The target was small redox-active disulfide protein 2 from Flavobacteriia. Its site was a patch of helix and loops rich in methionine and isoleucine, with charged residues alongside, and the binder was an antibody Fv.

Target sequence: MKIIKVLGTGCPSCVSAEKVVVDVVNELNIEAKIIKVTEITEIMMYDVMITPAIVIDEKVVLKGRVPSKDEMQALLIDNFANNACCSEESAGDSCCSDDSSDACCSSEDKTSGCC

Starting design: VH: QVQLVQSGAEVKKPGASVKVSCKAFGYTFTTYGIHWVRQAPGQGLEWVGWINPLIGSTNYAQKFQGRVTMTRDTSISTAYMELSRLRSDDTAVYYCARNLFGTNALAIWGQGTMVTVSS VL: DIQMTQSPSSVSASVGDRVTIACRASESIYDFLNWYQQRPGKAPQLLIYAASNLQSGVPSRFSGSGSGTDFTLTINSLQPEDFATYYCQQYMSRRNTFGGGTKLEIK

Modelled complex:
């Protein structure tokens, strides 16, 4: 089960970001818990000072804007697949198998050492 | 009343370091970011960096990376900016500023600290 | 870093005039842009945040518009206190940048 947090203090963009997350989770039929975080101290503990922000399983994946539905879908799929590849259950296996040359990393995003 | 009060003017020689303080009043220090912005005489505003006072994390403008260190002491609600290996072109007024939460809009400014670097 | 280009660099105007000041970003910054006023010898003051939102206490003759790469600050019916330098600032990236400024002078 994924835990998805939407960080923000209730601005219109924060409301829109939450709606996109809810819509995409429902459309993908993903088992997820969606938590709205509005306490400023808690938001700053994620080192987020530009809102809205989206956190998936304690990783900040987007800040400062509302994702498109396609972008939100990609964020969920990438985080789900990556977790399965590198889960505790597959410890000792390489997460970056060669079934695609950069399966854990896109070519552009992985120039800085991915996954 | 929310305000930021900075340390006094400094005169330094090239190669030295300077540390400017910024004391916050009238709000919870750890719930807003502190930015540092400088302005050379007759020139525009230049962003130096910012600090998250709650956790101490920082981001610096590329040109200052390796020469600037931003710190804070939450027990006295004070932020610090230290600039090392000073050059004459570091002569400027240095401001601290507090953001509006969520937008990095700098709503509260300190009075500025003049740092003069001359041989 | 995202470059911010302001134009014009200076403008002369009379009390009562309408003035527009432009700010252009080198890449899309959505609406992540703020405007500041700086009077001689003073610290800057926030005017507009998030492209178009008027900061508390700022007169309604100031307005901001734009998104993406092109932004405008408009001052309707200039007052004597409006003769100052105006700066835009982007916050799309972690490394904020300011525009070069526009000096508004009395004609």
């Amino acid at each position: 089960m994924k835990i998805i947090k939407v960080l923000g203090t209730g601005c219109p963009s924060c409301v829109s970001a939450e709606k996109v997350v809810v819509d995409v989770v429902n459309e993908l039929n993903i088992e997820a818990k969606i938590i709205k975080v509005t306490e400023i101290t808690e938001i700053m503990m994620y080192d987020v000072m530009i809102t809205p922000a989206i956190v998936i399983d304690e990783k900040v994946v987007l800040k400062g804007r509302v994702p498109s539905k396609d972008e939100m879908q990609a964020l969920l799929i990438d985080n789900f697949a990556n977790n399965a590849c590198c889960s505790e259950e597959s410890a000792g296996d390489s997460c970056c198998s060669d079934d695609s040359s950069d399966a854990c990393c896109s070519s552009e995003d992985k120039t800085s050492g991915c996954c | 009343q929310v305000q930021l009060v900075q340390s006094g003017a400094e005169v330094k020689k090239p190669g030295a370091s300077v540390k400017v303080s910024c004391k916050a009043f009238g709000y919870t220090f750890t719930t807003y970011g502190i930015h540092w912005v400088r302005q050379a005489p007759g020139q525009g505003l230049e962003w130096v960096g910012w600090i998250n006072p709650l956790i101490g994390s920082t981001n610096y403008a590329q040109k200052f990376q390796g020469r600037v260190t931003m710190t804070r002491d939450t027990s006295i609600s004070t932020a610090y900016m230290e600039l090392s290996r000073l050059r004459s072109d570091d002569t400027a007024v240095y401001y601290c500023a507090r953001n509006l939460f969520g937008t990095n809009a700098l709503a509260i400014w300190g009075q500025g600290t003049m740092v003069t670097v001359s041989s | 870093d995202i470059q911010m280009t302001q134009s014009p660099s200076s403008v002369s105007a009379s009390v009562g005039d309408r003035v527009t000041i432009a700010c252009r970003a080198s890449e899309s910054i959505y609406d992540f842009l703020n405007w500041y006023q700086q009077r001689p010898g003073k610290a800057p003051q926030l005017l507009i945040y998030a492209a178009s939102n008027l900061q508390s206490g700022v007169p309604s003759r100031f307005s901001g518009s734009g998104s993406g790469t092109d932004f405008t600050l408009t001052i309707n019916s200039l007052q004597p206190e409006d003769f100052a330098t105006y700066y835009c600032q982007q916050y799309m990236s972690r490394r904020n940048t300011f525009g070069g400024g526009t000096k508004l002078e009395i004609k």

Numbering is sequential along each chain, not by an antibody scheme. Initially the heavy chain covered the target's helix from I40 to M45 and the loop from D47 to T51, while the light chain met I50, G64 and R65. All structures and binding effects here were computed, and none was checked by experiment.

The first step was heavy-chain T31D in CDR-H1, and the predicted binding call was a gain. Threonine had only grazed target I40, T41 and M44, whereas aspartate settled against I40. That closer fit may have helped, although heavy-chain F101 lost its contact with target T51, and heavy-chain G102 its backbone hydrogen bond to target M49. The mutation was kept.

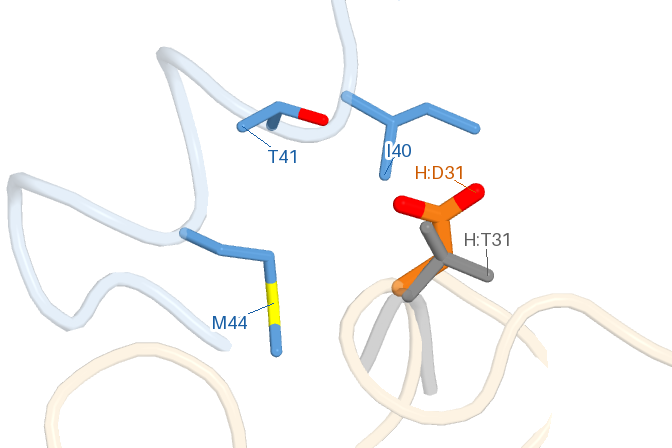
Heavy-chain T31D near target I40, T41 and M44, with the old side chain gray, the new one orange and target residues blue. Each close-up shows one of several predicted models, with close polar atoms joined by dashes; a bond that most other predictions lack is treated as absent in the text.

Following heavy-chain N52T in CDR-H2, the modelled complex showed severely impaired binding. Asparagine had hydrogen-bonded to target D47 and the backbone of M44, and the shorter, branched threonine probably could not bridge them. The variant could not be placed reliably, and N52 stayed.

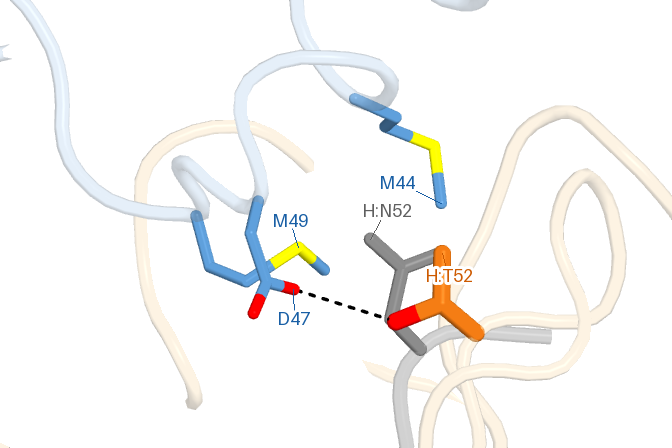
Heavy-chain N52T with target M44, D47 and M49.

Heavy-chain F101D in CDR-H3 was expected, if tested, to fall far behind the best design so far. The ring had rested against target T9, I40, I43 and M44, a largely nonpolar surface likely to suit a small charged group poorly. No trustworthy pose emerged with aspartate, and it was dropped.

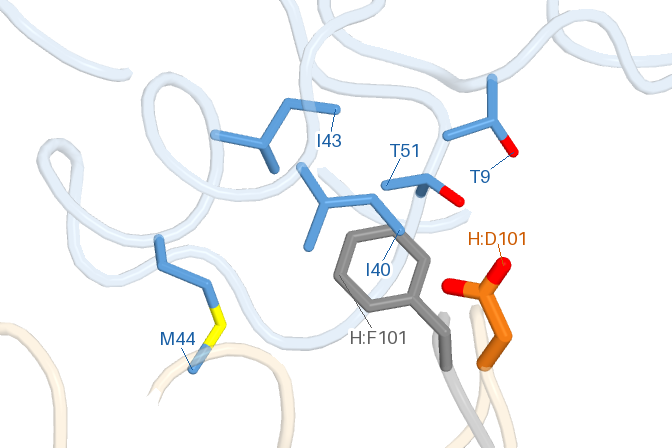
Heavy-chain F101D laid onto the earlier design's pose, with target T9, I40, I43, M44 and T51.

Predicted binding after heavy-chain N104W in CDR-H3 was weaker. Asparagine had only brushed target M49 and I50, while tryptophan packed against both. The added contact did not explain the loss, though the large ring may have been awkward for the loop to accommodate. Asparagine was retained.

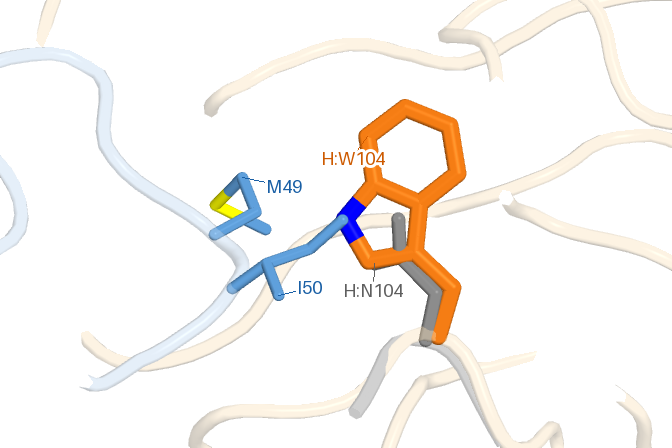
Heavy-chain N104W beside target M49 and I50, with the old binder laid onto the new pose.

For heavy-chain P53N in CDR-H2, the computed call was a loss. Proline had lightly touched target M44, and asparagine found no lasting contact. Proline's rigid backbone may have mattered more than that touch, by holding its neighbors N52 and L54 in position. It stayed.

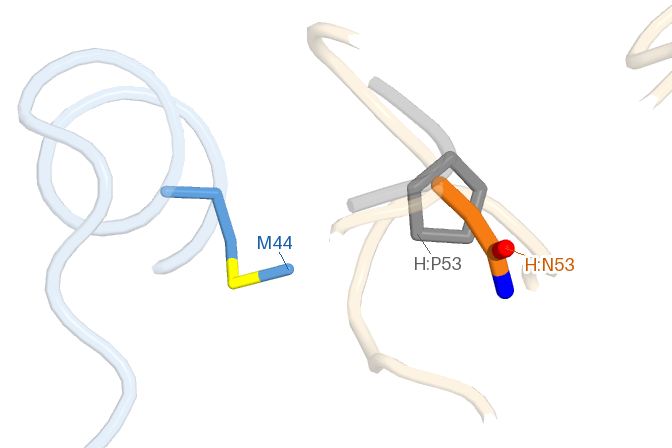
Heavy-chain P53N with target M44.

Following light-chain S52T in CDR-L2, modelled binding was essentially unchanged. Neither residue engaged the target consistently. A hydrogen bond appeared elsewhere, between heavy-chain D31 and target T41, but brought no evident benefit, and the mutation was left out.

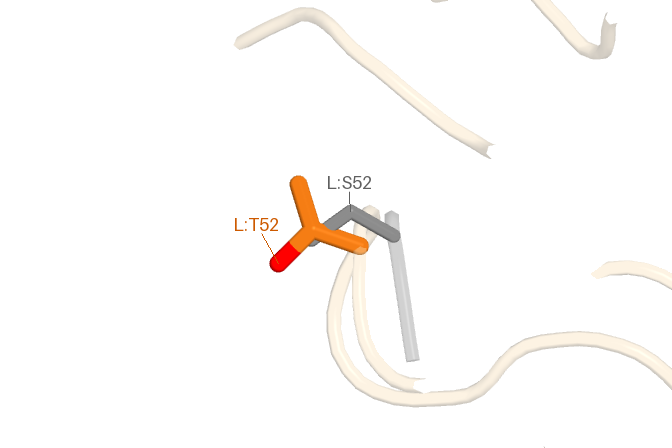
Light-chain S52T, with no target residue near enough to draw.

The next step, light-chain Y91G in CDR-L3, was predicted to come out ahead of the best design so far. Tyrosine had leaned on target I50, which glycine hardly reached. Losing contact does not explain a gain, but removing the ring may have let the surrounding loops settle more comfortably. Glycine was carried forward.

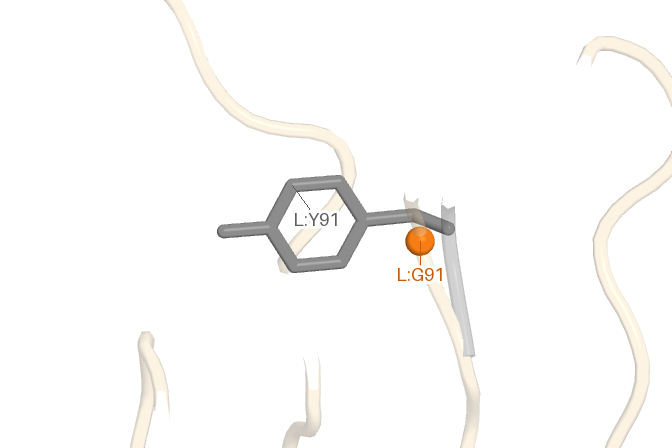
Light-chain Y91G, with the old binder laid onto the new pose and no target residue near enough to draw.

Computed binding after light-chain F32R in CDR-L1 was stronger. Phenylalanine had lain against target G64, whereas arginine hydrogen-bonded to its backbone, and the binder shifted. A glycine offers little to pack against but leaves its backbone accessible, so a long hydrogen-bond donor plausibly suited it better. This mutation was also kept.

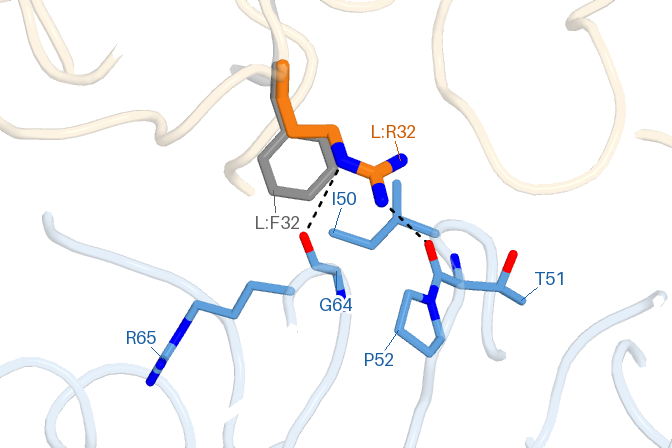
Light-chain F32R near target I50, T51, P52, G64 and R65, with the old binder laid onto the new pose.

The predicted call for heavy-chain L54H in CDR-H2 was a loss. Both residues packed against target T41, M44 and M45, although the pose moved. With the partners unchanged, a likely reason was that the flat, more polar histidine matched the methionines less well. Leucine remained.

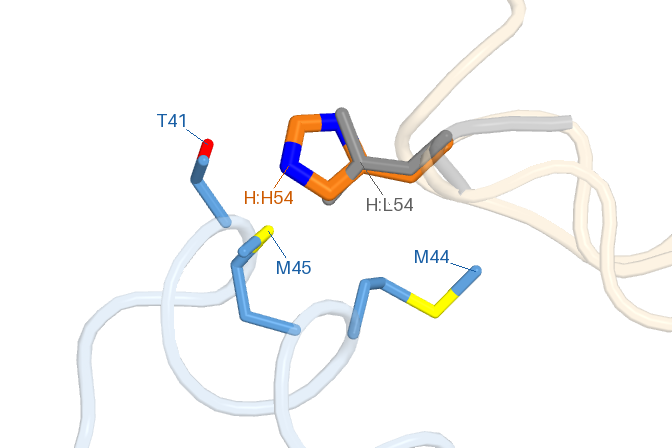
Heavy-chain L54H with target T41, M44 and M45.

With light-chain G91E, the modelled complex bound about as well as before. The binder shifted, but glutamate, like glycine, only skimmed target I50. This suggested that the earlier gain here came from removing tyrosine more than from anything unique to glycine. The design kept G91.

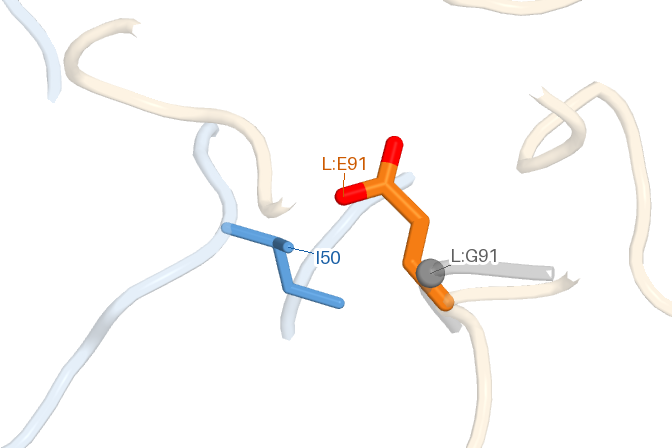
Light-chain G91E with target I50.

Heavy-chain G102V in CDR-H3 was expected to trail the best design so far by a wide margin. Valine preserved glycine's backbone hydrogen bond to target T51, packed against that residue and also bonded to the backbone of I50. However, the pose changed: light-chain M92 met target R65, while heavy-chain F101 lost target M44. Making room for a side chain may have disturbed the fit, and valine was rejected.

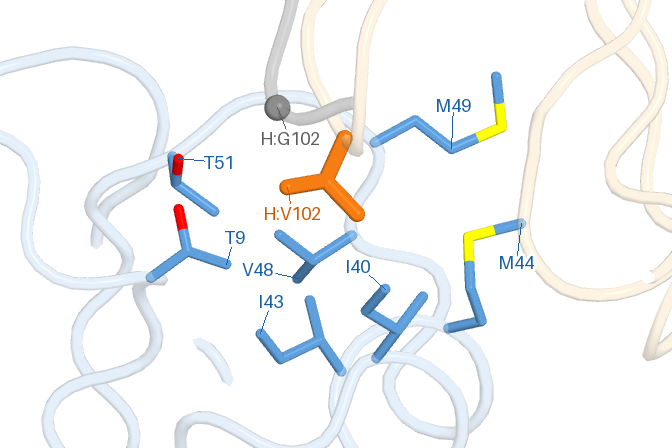
Heavy-chain G102V among target T9, I40, I43, M44, V48, M49 and T51.

Predicted binding after light-chain R95L in CDR-L3 was about the same. Neither side chain held on to the target. The binder moved and light-chain S93 came against target D99, without apparent advantage, so arginine stayed.

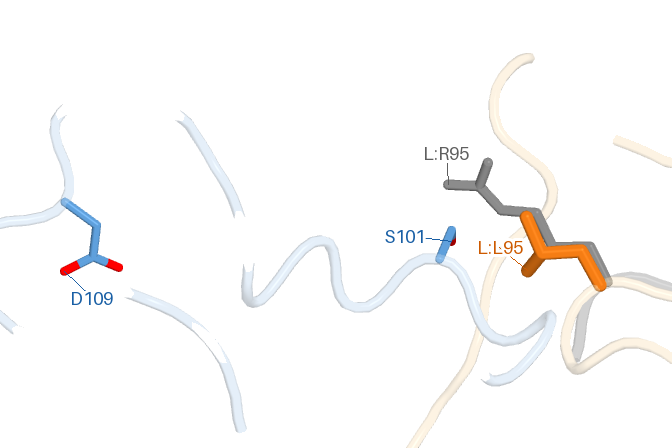
Light-chain R95L with target S101 and D109.

For heavy-chain Y32M in CDR-H1, the computed call was no real change. Despite a shift in pose, both residues sat at the fringe of target M44, probably too peripheral to matter much. The mutation was not adopted.

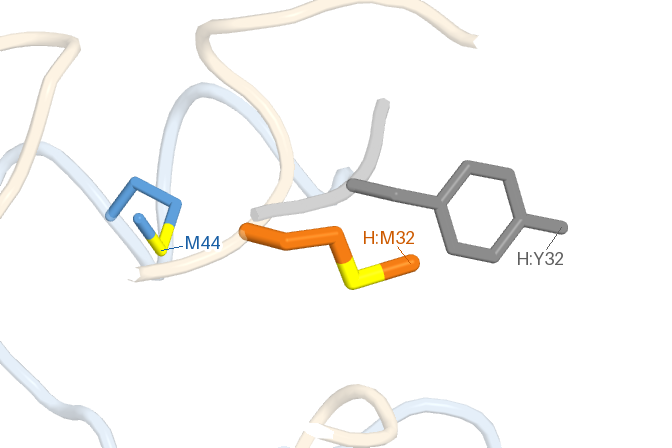
Heavy-chain Y32M with target M44.

Following heavy-chain N52R, the modelled complex showed much poorer binding. Arginine formed a salt bridge with target D47 and lay against D47 and M49, but the pose shifted and asparagine's hydrogen bond to the target M44 backbone disappeared. Together with N52T, this suggested that asparagine's precise geometry mattered more than polarity or complementary charge. N52 was retained.

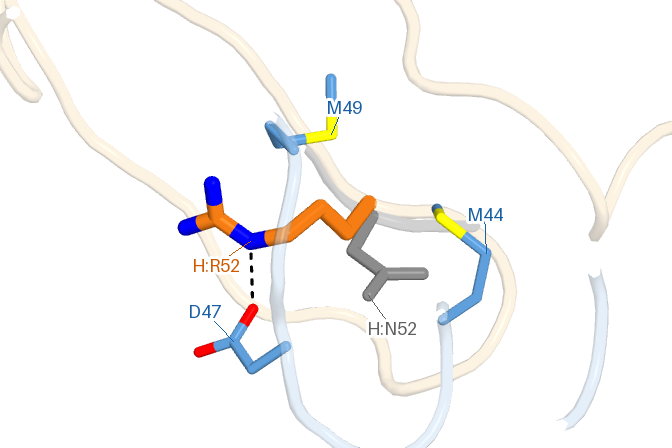
Heavy-chain N52R with target M44, D47 and M49.

Light-chain Y30F in CDR-L1 was expected to test roughly level with the best design so far. Removing the hydroxyl cost the hydrogen bond to target R65, but the ring still rested on that residue. The bond therefore seemed to contribute little, though tyrosine stayed in the design.

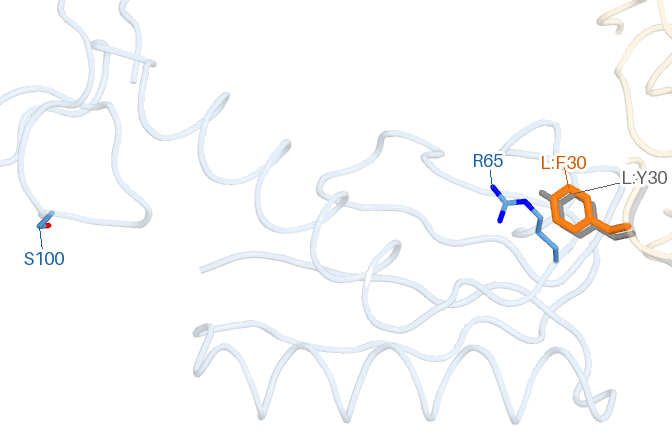
Light-chain Y30F with target R65 and S100.

Computed binding after heavy-chain G102N was far weaker. The backbone hydrogen bond to target T51 survived, but the binder moved again. Since polar asparagine and nonpolar valine both did badly, the position probably depended on glycine's small size or backbone freedom. Glycine was kept.

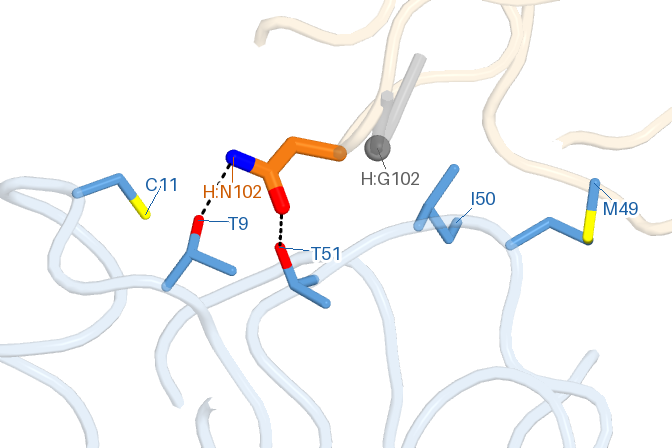
Heavy-chain G102N with target T9, C11, M49, I50 and T51.

The predicted call for heavy-chain F101K was a large loss. Phenylalanine had covered target T9, I40, I43 and M44, while the lysine variant had no dependable placement. Either charge had now fared poorly here, pointing to a need for hydrophobic packing, and F101 remained.

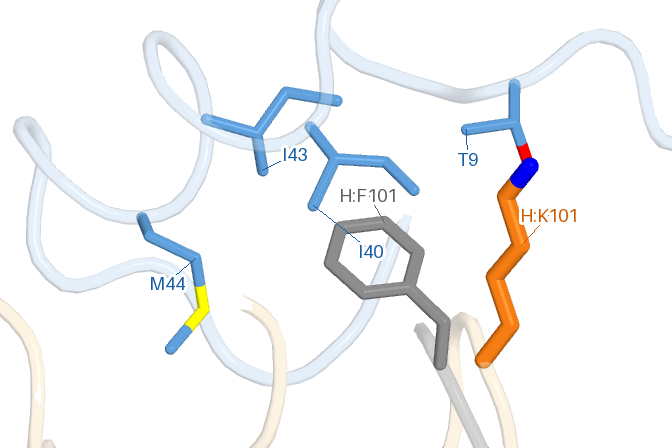
Heavy-chain F101K laid onto the earlier design's pose, with target T9, I40, I43 and M44.

The best design overall carried heavy-chain T31D with light-chain Y91G and F32R. It was predicted to bind far better than the start, and its interface was modelled with confidence.

Final design: VH: QVQLVQSGAEVKKPGASVKVSCKAFGYTFTDYGIHWVRQAPGQGLEWVGWINPLIGSTNYAQKFQGRVTMTRDTSISTAYMELSRLRSDDTAVYYCARNLFGTNALAIWGQGTMVTVSS VL: DIQMTQSPSSVSASVGDRVTIACRASESIYDRLNWYQQRPGKAPQLLIYAASNLQSGVPSRFSGSGSGTDFTLTINSLQPEDFATYYCQQGMSRRNTFGGGTKLEIK

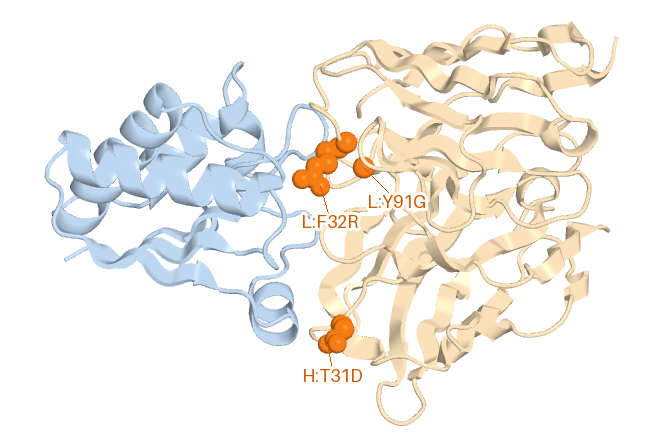
The whole final complex, with the target pale blue, the binder pale orange and side chains that differ from the start as orange spheres.

Against this target, the predictions favored a hydrophobic core supported by well-placed hydrogen bonds. On the heavy chain, that meant an aromatic F101 on target T9, I40, I43 and M44, an aliphatic L54 on target T41, M44 and M45, and asparagine at 52 bridging target D47 and the M44 backbone. They favored glycine at heavy-chain 102, which with T103 paired backbone to backbone with target T51 and M49, along with proline at heavy-chain 53 and aspartate at 31. Heavy-chain W50, I55 and S57 also contacted the target but were never varied.

On the light chain, the predictions favored arginine at 32 for the target G64 backbone, accepted either tyrosine or phenylalanine at 30 against target R65, and preferred glycine or glutamate to tyrosine at 91. The things to avoid on the heavy chain were charge at 101, a side chain at 102, histidine at 54, tryptophan at 104 and replacement of N52, even when the substitution offered new contacts.